Side-chain swaps in a minibinder against GTP cyclohydrolase 1

An arginine stood out on one strand of the target, GTP cyclohydrolase 1 from Lactobacillales, beside a stretch of aromatic, proline and methionine side chains. A 66-residue minibinder was modelled against this site. All structures and changes in binding described here were computed, and none was measured.

Target sequence: MIDEKNQAKIEHAVREILSAVGEDPDRPGLVETPARVARMYAEVFATKTAAPFDNYKLFKVEHPTEMVLLKDIPFYSMCEHHLLPFFGTVQVAYVPQHEQVIGLSKIPRLIDYCSQQPNVQERLTVSIATELQRILDPAGIAVSITARHMCMEMRGVSKPGVHTESSYYSGQFKTDLDLKREFLQRIAK

Starting binder sequence: SRKFTSMDDFMVQIMEFYYNKYYKNGKGELGKKLSAEQQELMDKAYEEAKATNDAMIFFAMEDKLR

The binder's first helix ran from the target's M40 and E43, across Y76, P85 and F87, to M154 and P160. Its third helix faced F87 and the arginine, R148. Each trial was compared with the parent sequence, the best design up to that point. Every swap was made in the binder.

Trial 1 made M7→F and M11→S in the first helix. M7 had rested on the target's V44 and Y76, and M11 on Y76, P85 and F87. The variant was expected to be a weaker binder and was dropped. F7 kept the methionine's contacts, whereas S11 only grazed Y76. Lost hydrophobic cover at position 11 was a likely cause, though neither swap was tested alone.

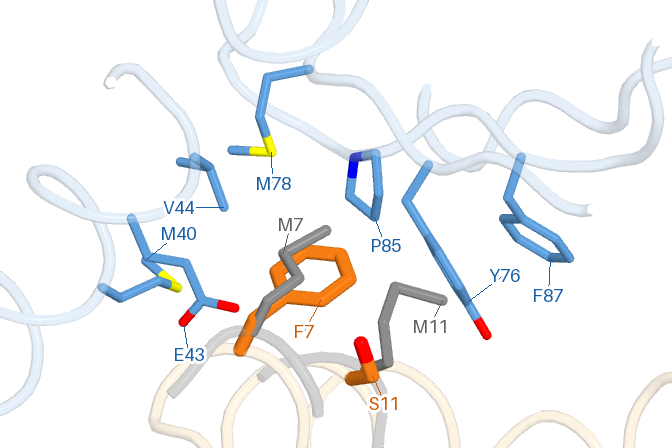
M7→F and M11→S near the target's V44, Y76, P85 and F87, with old side chains gray, new ones orange and target residues blue. Only one of the repeated predictions is pictured each time, with dashes for its possible hydrogen bonds; some don't hold up in repeat predictions, and the text doesn't count them.

Trial 2 made E62→P in the third helix, where the glutamate had formed a salt bridge with the target's R148. Predicted binding was essentially unchanged, and the parent sequence stayed. P62 made no lasting contact, and the binder's D63 also lost its bridge to R148. New hydrogen bonds, from binder Y18 to target E153 and from the backbone of binder F59 to R148, may have compensated.

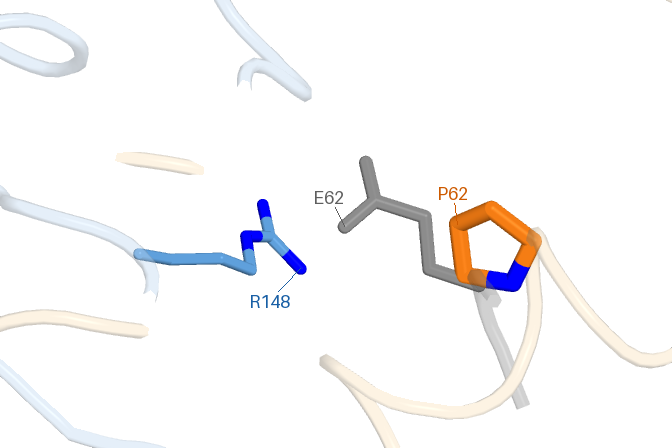
E62→P beside the target's R148.

Trial 3 combined S6→A and D8→Q in the first helix. S6 had hydrogen-bonded to the target's E43 and the backbone of R39 and M40, while D8 had just brushed Y76. The pair was expected to give a stronger binder and entered the parent sequence. A6 lay against M40 and E43, keeping a backbone hydrogen bond to E43, and Q8 had no stable contact. The binder's M7 now reached target M78. Both new residues favor helices more than the old ones, which may have helped, but their shares could not be separated.

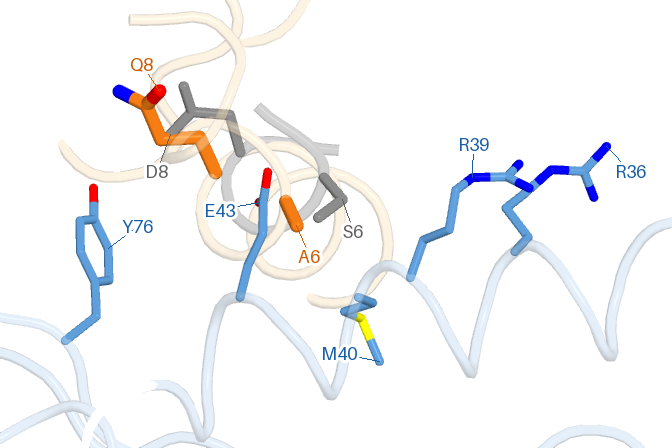
S6→A and D8→Q near the target's R39, M40, E43 and Y76.

Trial 4 made K3→F near the start of the first helix, where the lysine had no persistent target contact. This variant was expected to be a stronger binder and became the parent sequence. F3 settled against the target's V44, D112, S115 and Q116. The binder's F4 gained P74 and Y76, and its M56 gained P74, although A6 and Y18 each gave up some contact. The ring probably extended the interface by burying surface that the flexible, charged lysine had left open.

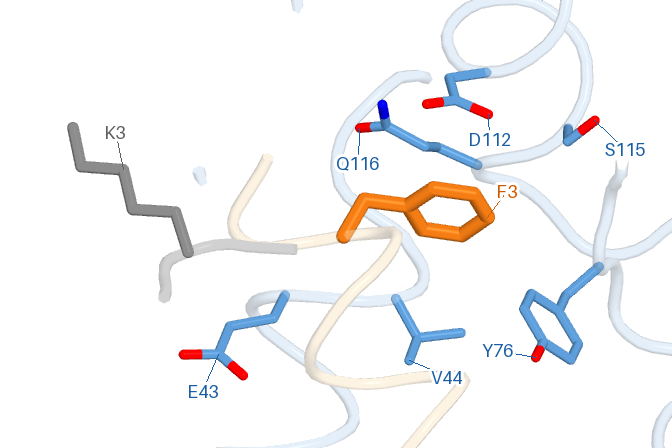
K3→F near the target's V44, D112, S115 and Q116, with the old binder laid onto the new pose.

Trial 5 paired F3→R with Y18→H. F3 had covered the patch around target V44, and Y18, farther along the first helix, had hydrogen-bonded to R148 and leaned on P160. A much weaker binder was expected, and both swaps were discarded. R3 found no regular partner, and the shorter H18 only skimmed R148, E153 and P160. Loosening the helix at two distant points may explain the size of the loss.

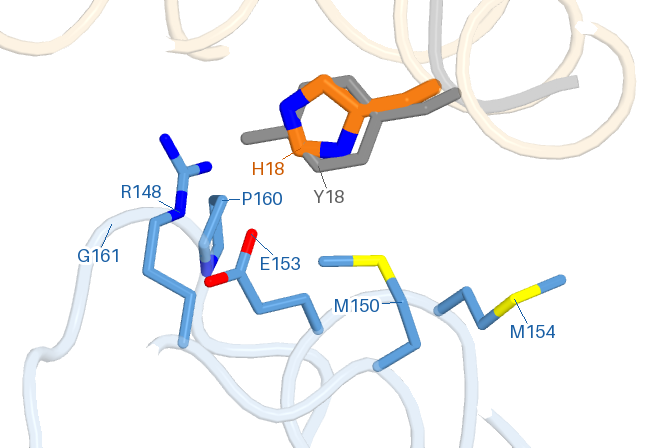
Y18→H near the target's R148, E153 and P160.

Trial 6 made M7→P and D63→E. M7 had contacted the target's V44, Y76, S77 and M78. D63, in the third helix, had a salt bridge to R148 and a hydrogen bond to H163. The variant was expected to be a far weaker binder and was set aside. E63 preserved both interactions, but P7 touched only E43, and the binder's F3 slipped off V44 and Q116. Proline was the likelier culprit, since it removed a long hydrophobic side chain and tends to distort helices.

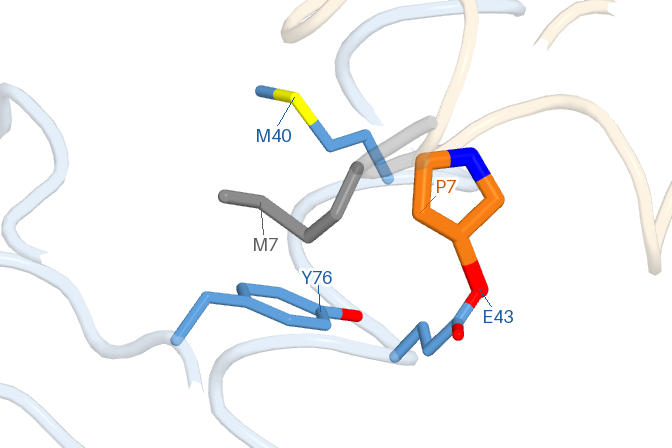
M7→P near the target's M40, E43 and Y76, with the old binder laid onto the new pose.

Trial 7 introduced A6→E and D63→N. A6 had sat against the target's E43, and D63 had engaged R148 and H163. The result was expected to be a weaker binder, so the parent sequence stood. E6 lay against M40 and E43, placing an acid beside an acid. Neutral N63 kept a hydrogen bond to R148 but lost the salt bridge and the link to H163. Either change could have been responsible.

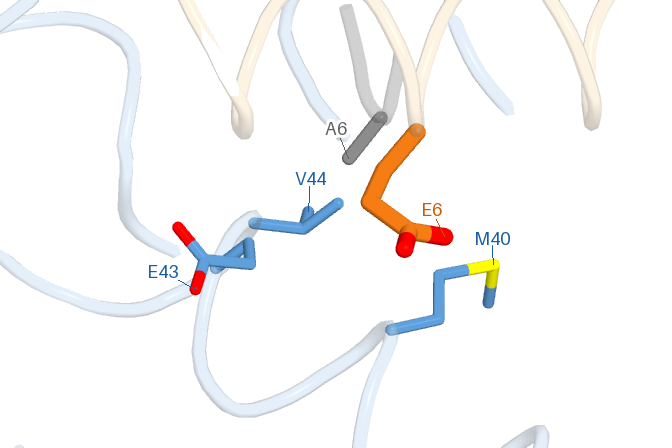
A6→E near the target's M40, E43 and V44.

Trial 8 made M11→I and F59→M. M11 had covered the target's Y76, P85 and F87, and F59, in the third helix, had lain on F87, R148 and M150. Together the swaps were expected to make a much weaker binder, and neither was kept. I11 retained the same partners, while M59 reached only F87 and the binder's D63 lost its salt bridge. The flat ring at position 59 may have supported the arrangement around R148, although a poorer fit of branched isoleucine could not be excluded.

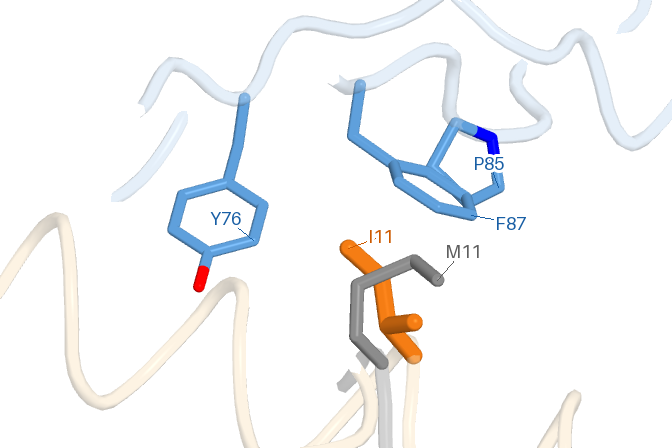
M11→I near the target's Y76, P85 and F87.

Trial 9 tested D63→Y alone, replacing the aspartate that bonded to the target's R148 and H163. The variant was expected to be a weaker binder and was not retained. Y63 rested on H163 but made neither polar interaction. A bulky neutral ring apparently suited this spot beside the arginine less well than a small acid.

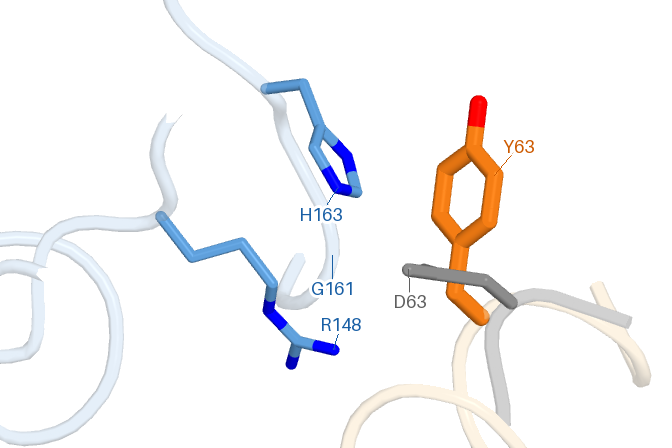
D63→Y near the target's R148, G161 and H163.

Trial 10 combined R2→E and I14→R in the first helix. R2 had only glanced off the target's E43, whereas I14 had nestled among P85, M150 and M154. A far weaker binder was expected, and the parent sequence remained. The variant could not be placed reliably, so its contacts were unknown. A long charged side chain in the hydrophobic site of I14 was a plausible cause, and an acid near E43 may have added to it.

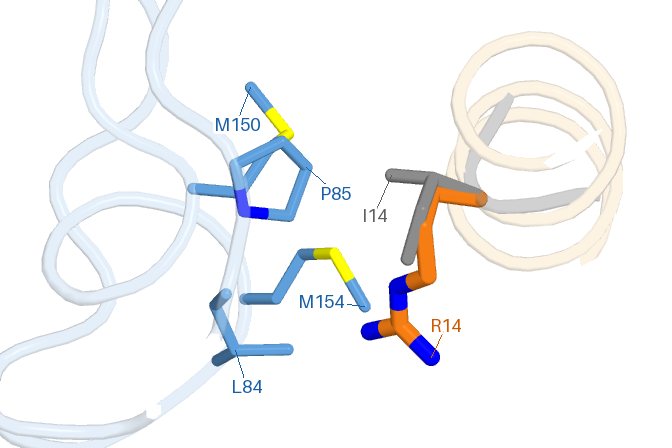
I14→R near the target's P85, M150 and M154, with the variant laid onto the earlier design's pose.

Trial 11 made F3→K and D63→F. F3 had touched the target's V44, D112, S115 and Q116, and D63 had bonded to R148 and H163. This combination was expected to be a much weaker binder and was rejected. K3 again made no lasting contact, and F63, like the tyrosine before it, merely lay against H163. The effects seen separately in trials 4 and 9 suggested that both swaps contributed.

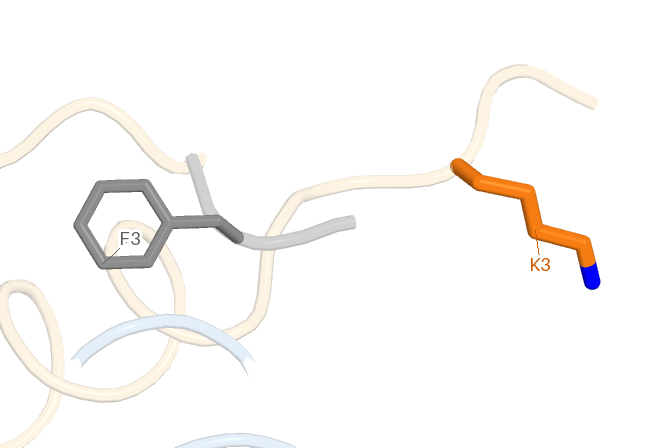
F3→K, with the old binder laid onto the new pose and no target residue close enough to be drawn.

Trial 12 paired S1→K, at the binder's tip, with A6→R. S1 had faintly touched the target's D112, and A6 had contacted E43. The variant was expected to be a weaker binder and went no further. K1 had no consistent partner. R6 pressed against R39, M40 and E43, bringing its positive charge close to that of R39, and the binder's F3 lost V44, S115 and Q116. Repulsion or crowding at position 6 may have shifted this end of the helix, though the lysine's part was unresolved.

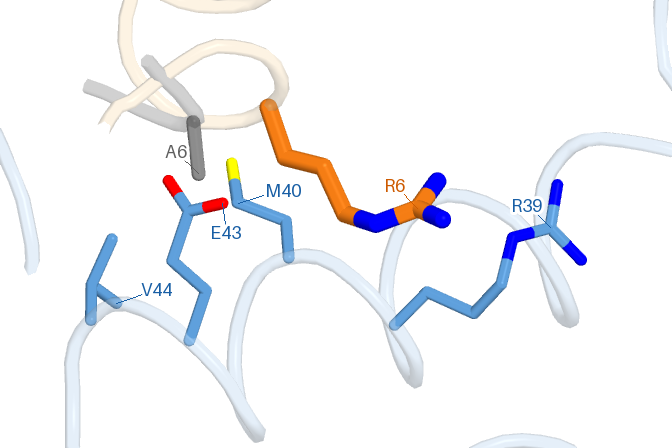
A6→R near the target's R39, M40, E43 and V44.

Trial 13 made F4→E in the first helix, where the ring had rested on the target's P74 and Y76. The variant was expected to bind about as well as the parent sequence, which kept F4. E4 had no stable target contact, and the binder's M56 left P74. These contacts apparently contributed little, so touching the target did not by itself make a residue important.

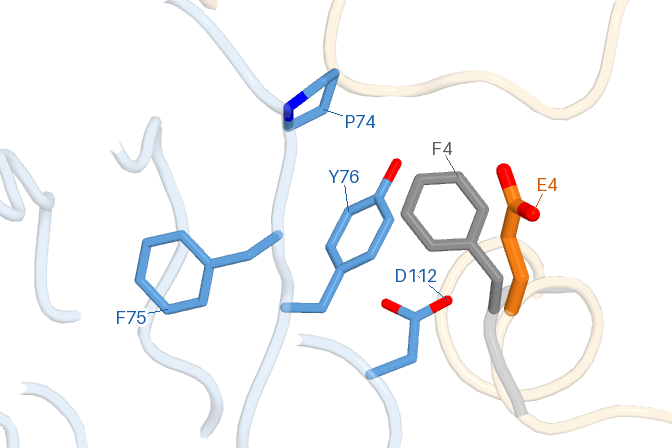
F4→E near the target's P74, Y76 and D112.

Trial 14 tested F3→H, changing the ring that lay on the target's V44, D112, S115 and Q116. It was expected to yield a weaker binder, and F3 stayed. H3 did not hold the patch, and the binder's F4 came away from P74 and Y76. Histidine is aromatic but smaller and more polar, which suggested that the site rewarded hydrophobic bulk more than a ring as such.

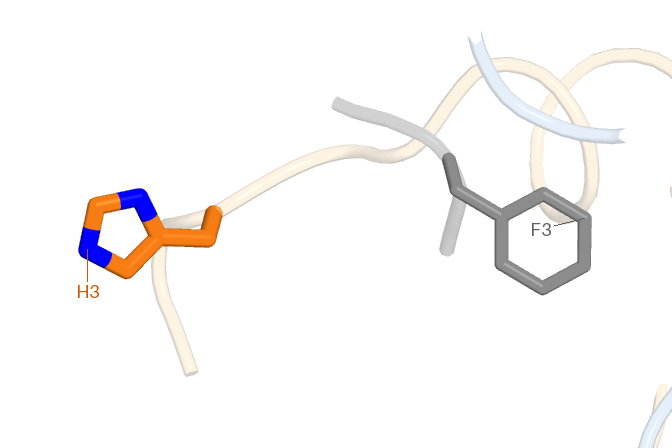
F3→H, with the old binder laid onto the new pose and no target residue close enough to be drawn.

Trial 15 made F10→S and F59→H. F10, in the first helix, had contacted the target's M40, M78 and P85, and F59 had contacted F87, R148 and M150. The variant was expected to be a far weaker binder and was abandoned. S10 retained only a slight touch on M40. H59 stayed on F87 and R148, even hydrogen-bonding to the arginine, but lost M150. The gap left at position 10 probably mattered, although the cost could not be divided between the swaps.

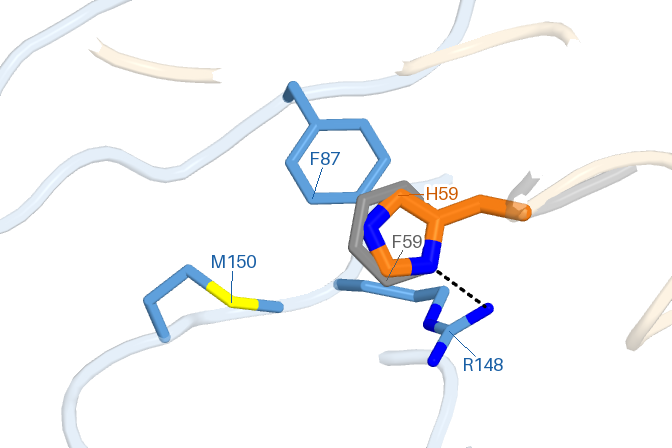
F59→H near the target's F87, R148 and M150.

Trial 16 made E62→R. The glutamate had bridged to the target's R148 while lying near the similarly charged E153. A much weaker binder was expected, and the swap was not adopted. No dependable pose emerged. Because proline had been tolerated here in an earlier parent sequence, a long positive side chain facing R148 was a likelier explanation than loss of the salt bridge alone.

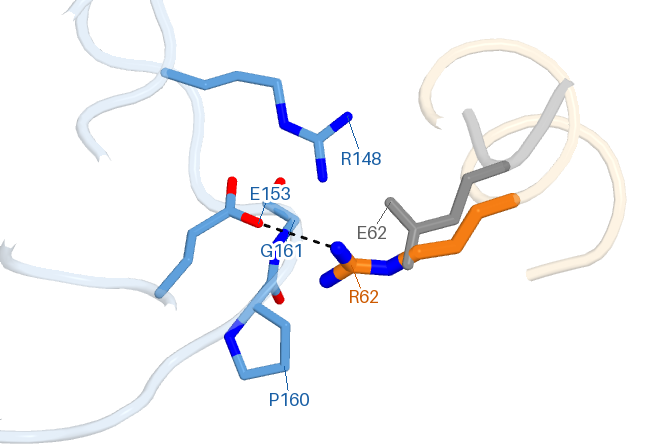
E62→R near the target's R148, E153, P160 and G161.

Trial 17 combined F17→W in the first helix with A55→P in the third. F17 had leaned on the target's M154, and A55 had made no regular contact. The variant was expected to be a stronger binder and became the parent sequence. W17 kept M154, and P55 met Y76. Contact with target M150 passed from the binder's F59 to its M11. A broader ring over M154 or the proline against Y76 could each have added hydrophobic contact, and neither was tested separately.

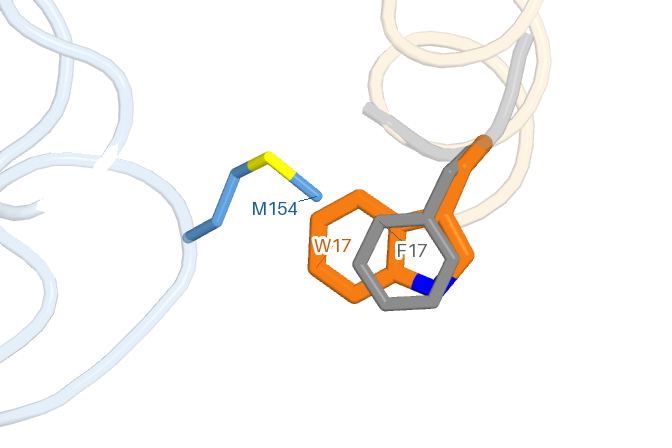
F17→W beside the target's M154.

That variant was the best overall. It carried K3→F, S6→A, D8→Q, F17→W and A55→P, had a confidently modelled interface, and was expected to be a far stronger binder than the starting design.

Final binder sequence: SRFFTAMQDFMVQIMEWYYNKYYKNGKGELGKKLSAEQQELMDKAYEEAKATNDPMIFFAMEDKLR

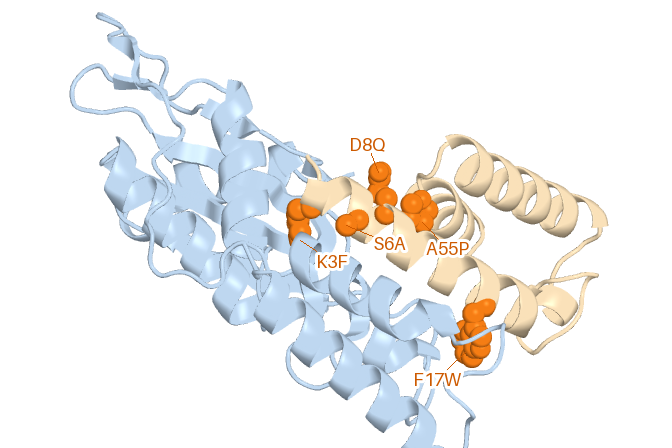
The whole final complex, with the target pale blue, the binder pale orange and side chains that differ from the start as orange spheres.

The predictions favored a continuous hydrophobic face along the binder's first helix. The clearest case was phenylalanine at position 3, against the target's V44, D112, S115 and Q116, where lysine and histidine each did less well. M7, F10, M11 and I14 continued this face over the target's Y76, M78, P85, F87 and M150, with a large ring at 17 on M154 and Y18 reaching R148. Support for these positions came from paired swaps and was less certain. Around R148, the predictions favored phenylalanine at binder position 59, also on paired evidence, and an acid at 63 that could reach H163 too. Binder positions 4 and 62 tolerated glutamate and proline, respectively.

The predictions argued against a positive charge at binder position 62 and a bulky ring at 63. Less directly, they disfavored long charged side chains at 6, between the target's R39 and E43, proline at 7, and small polar or charged residues in the hydrophobic face.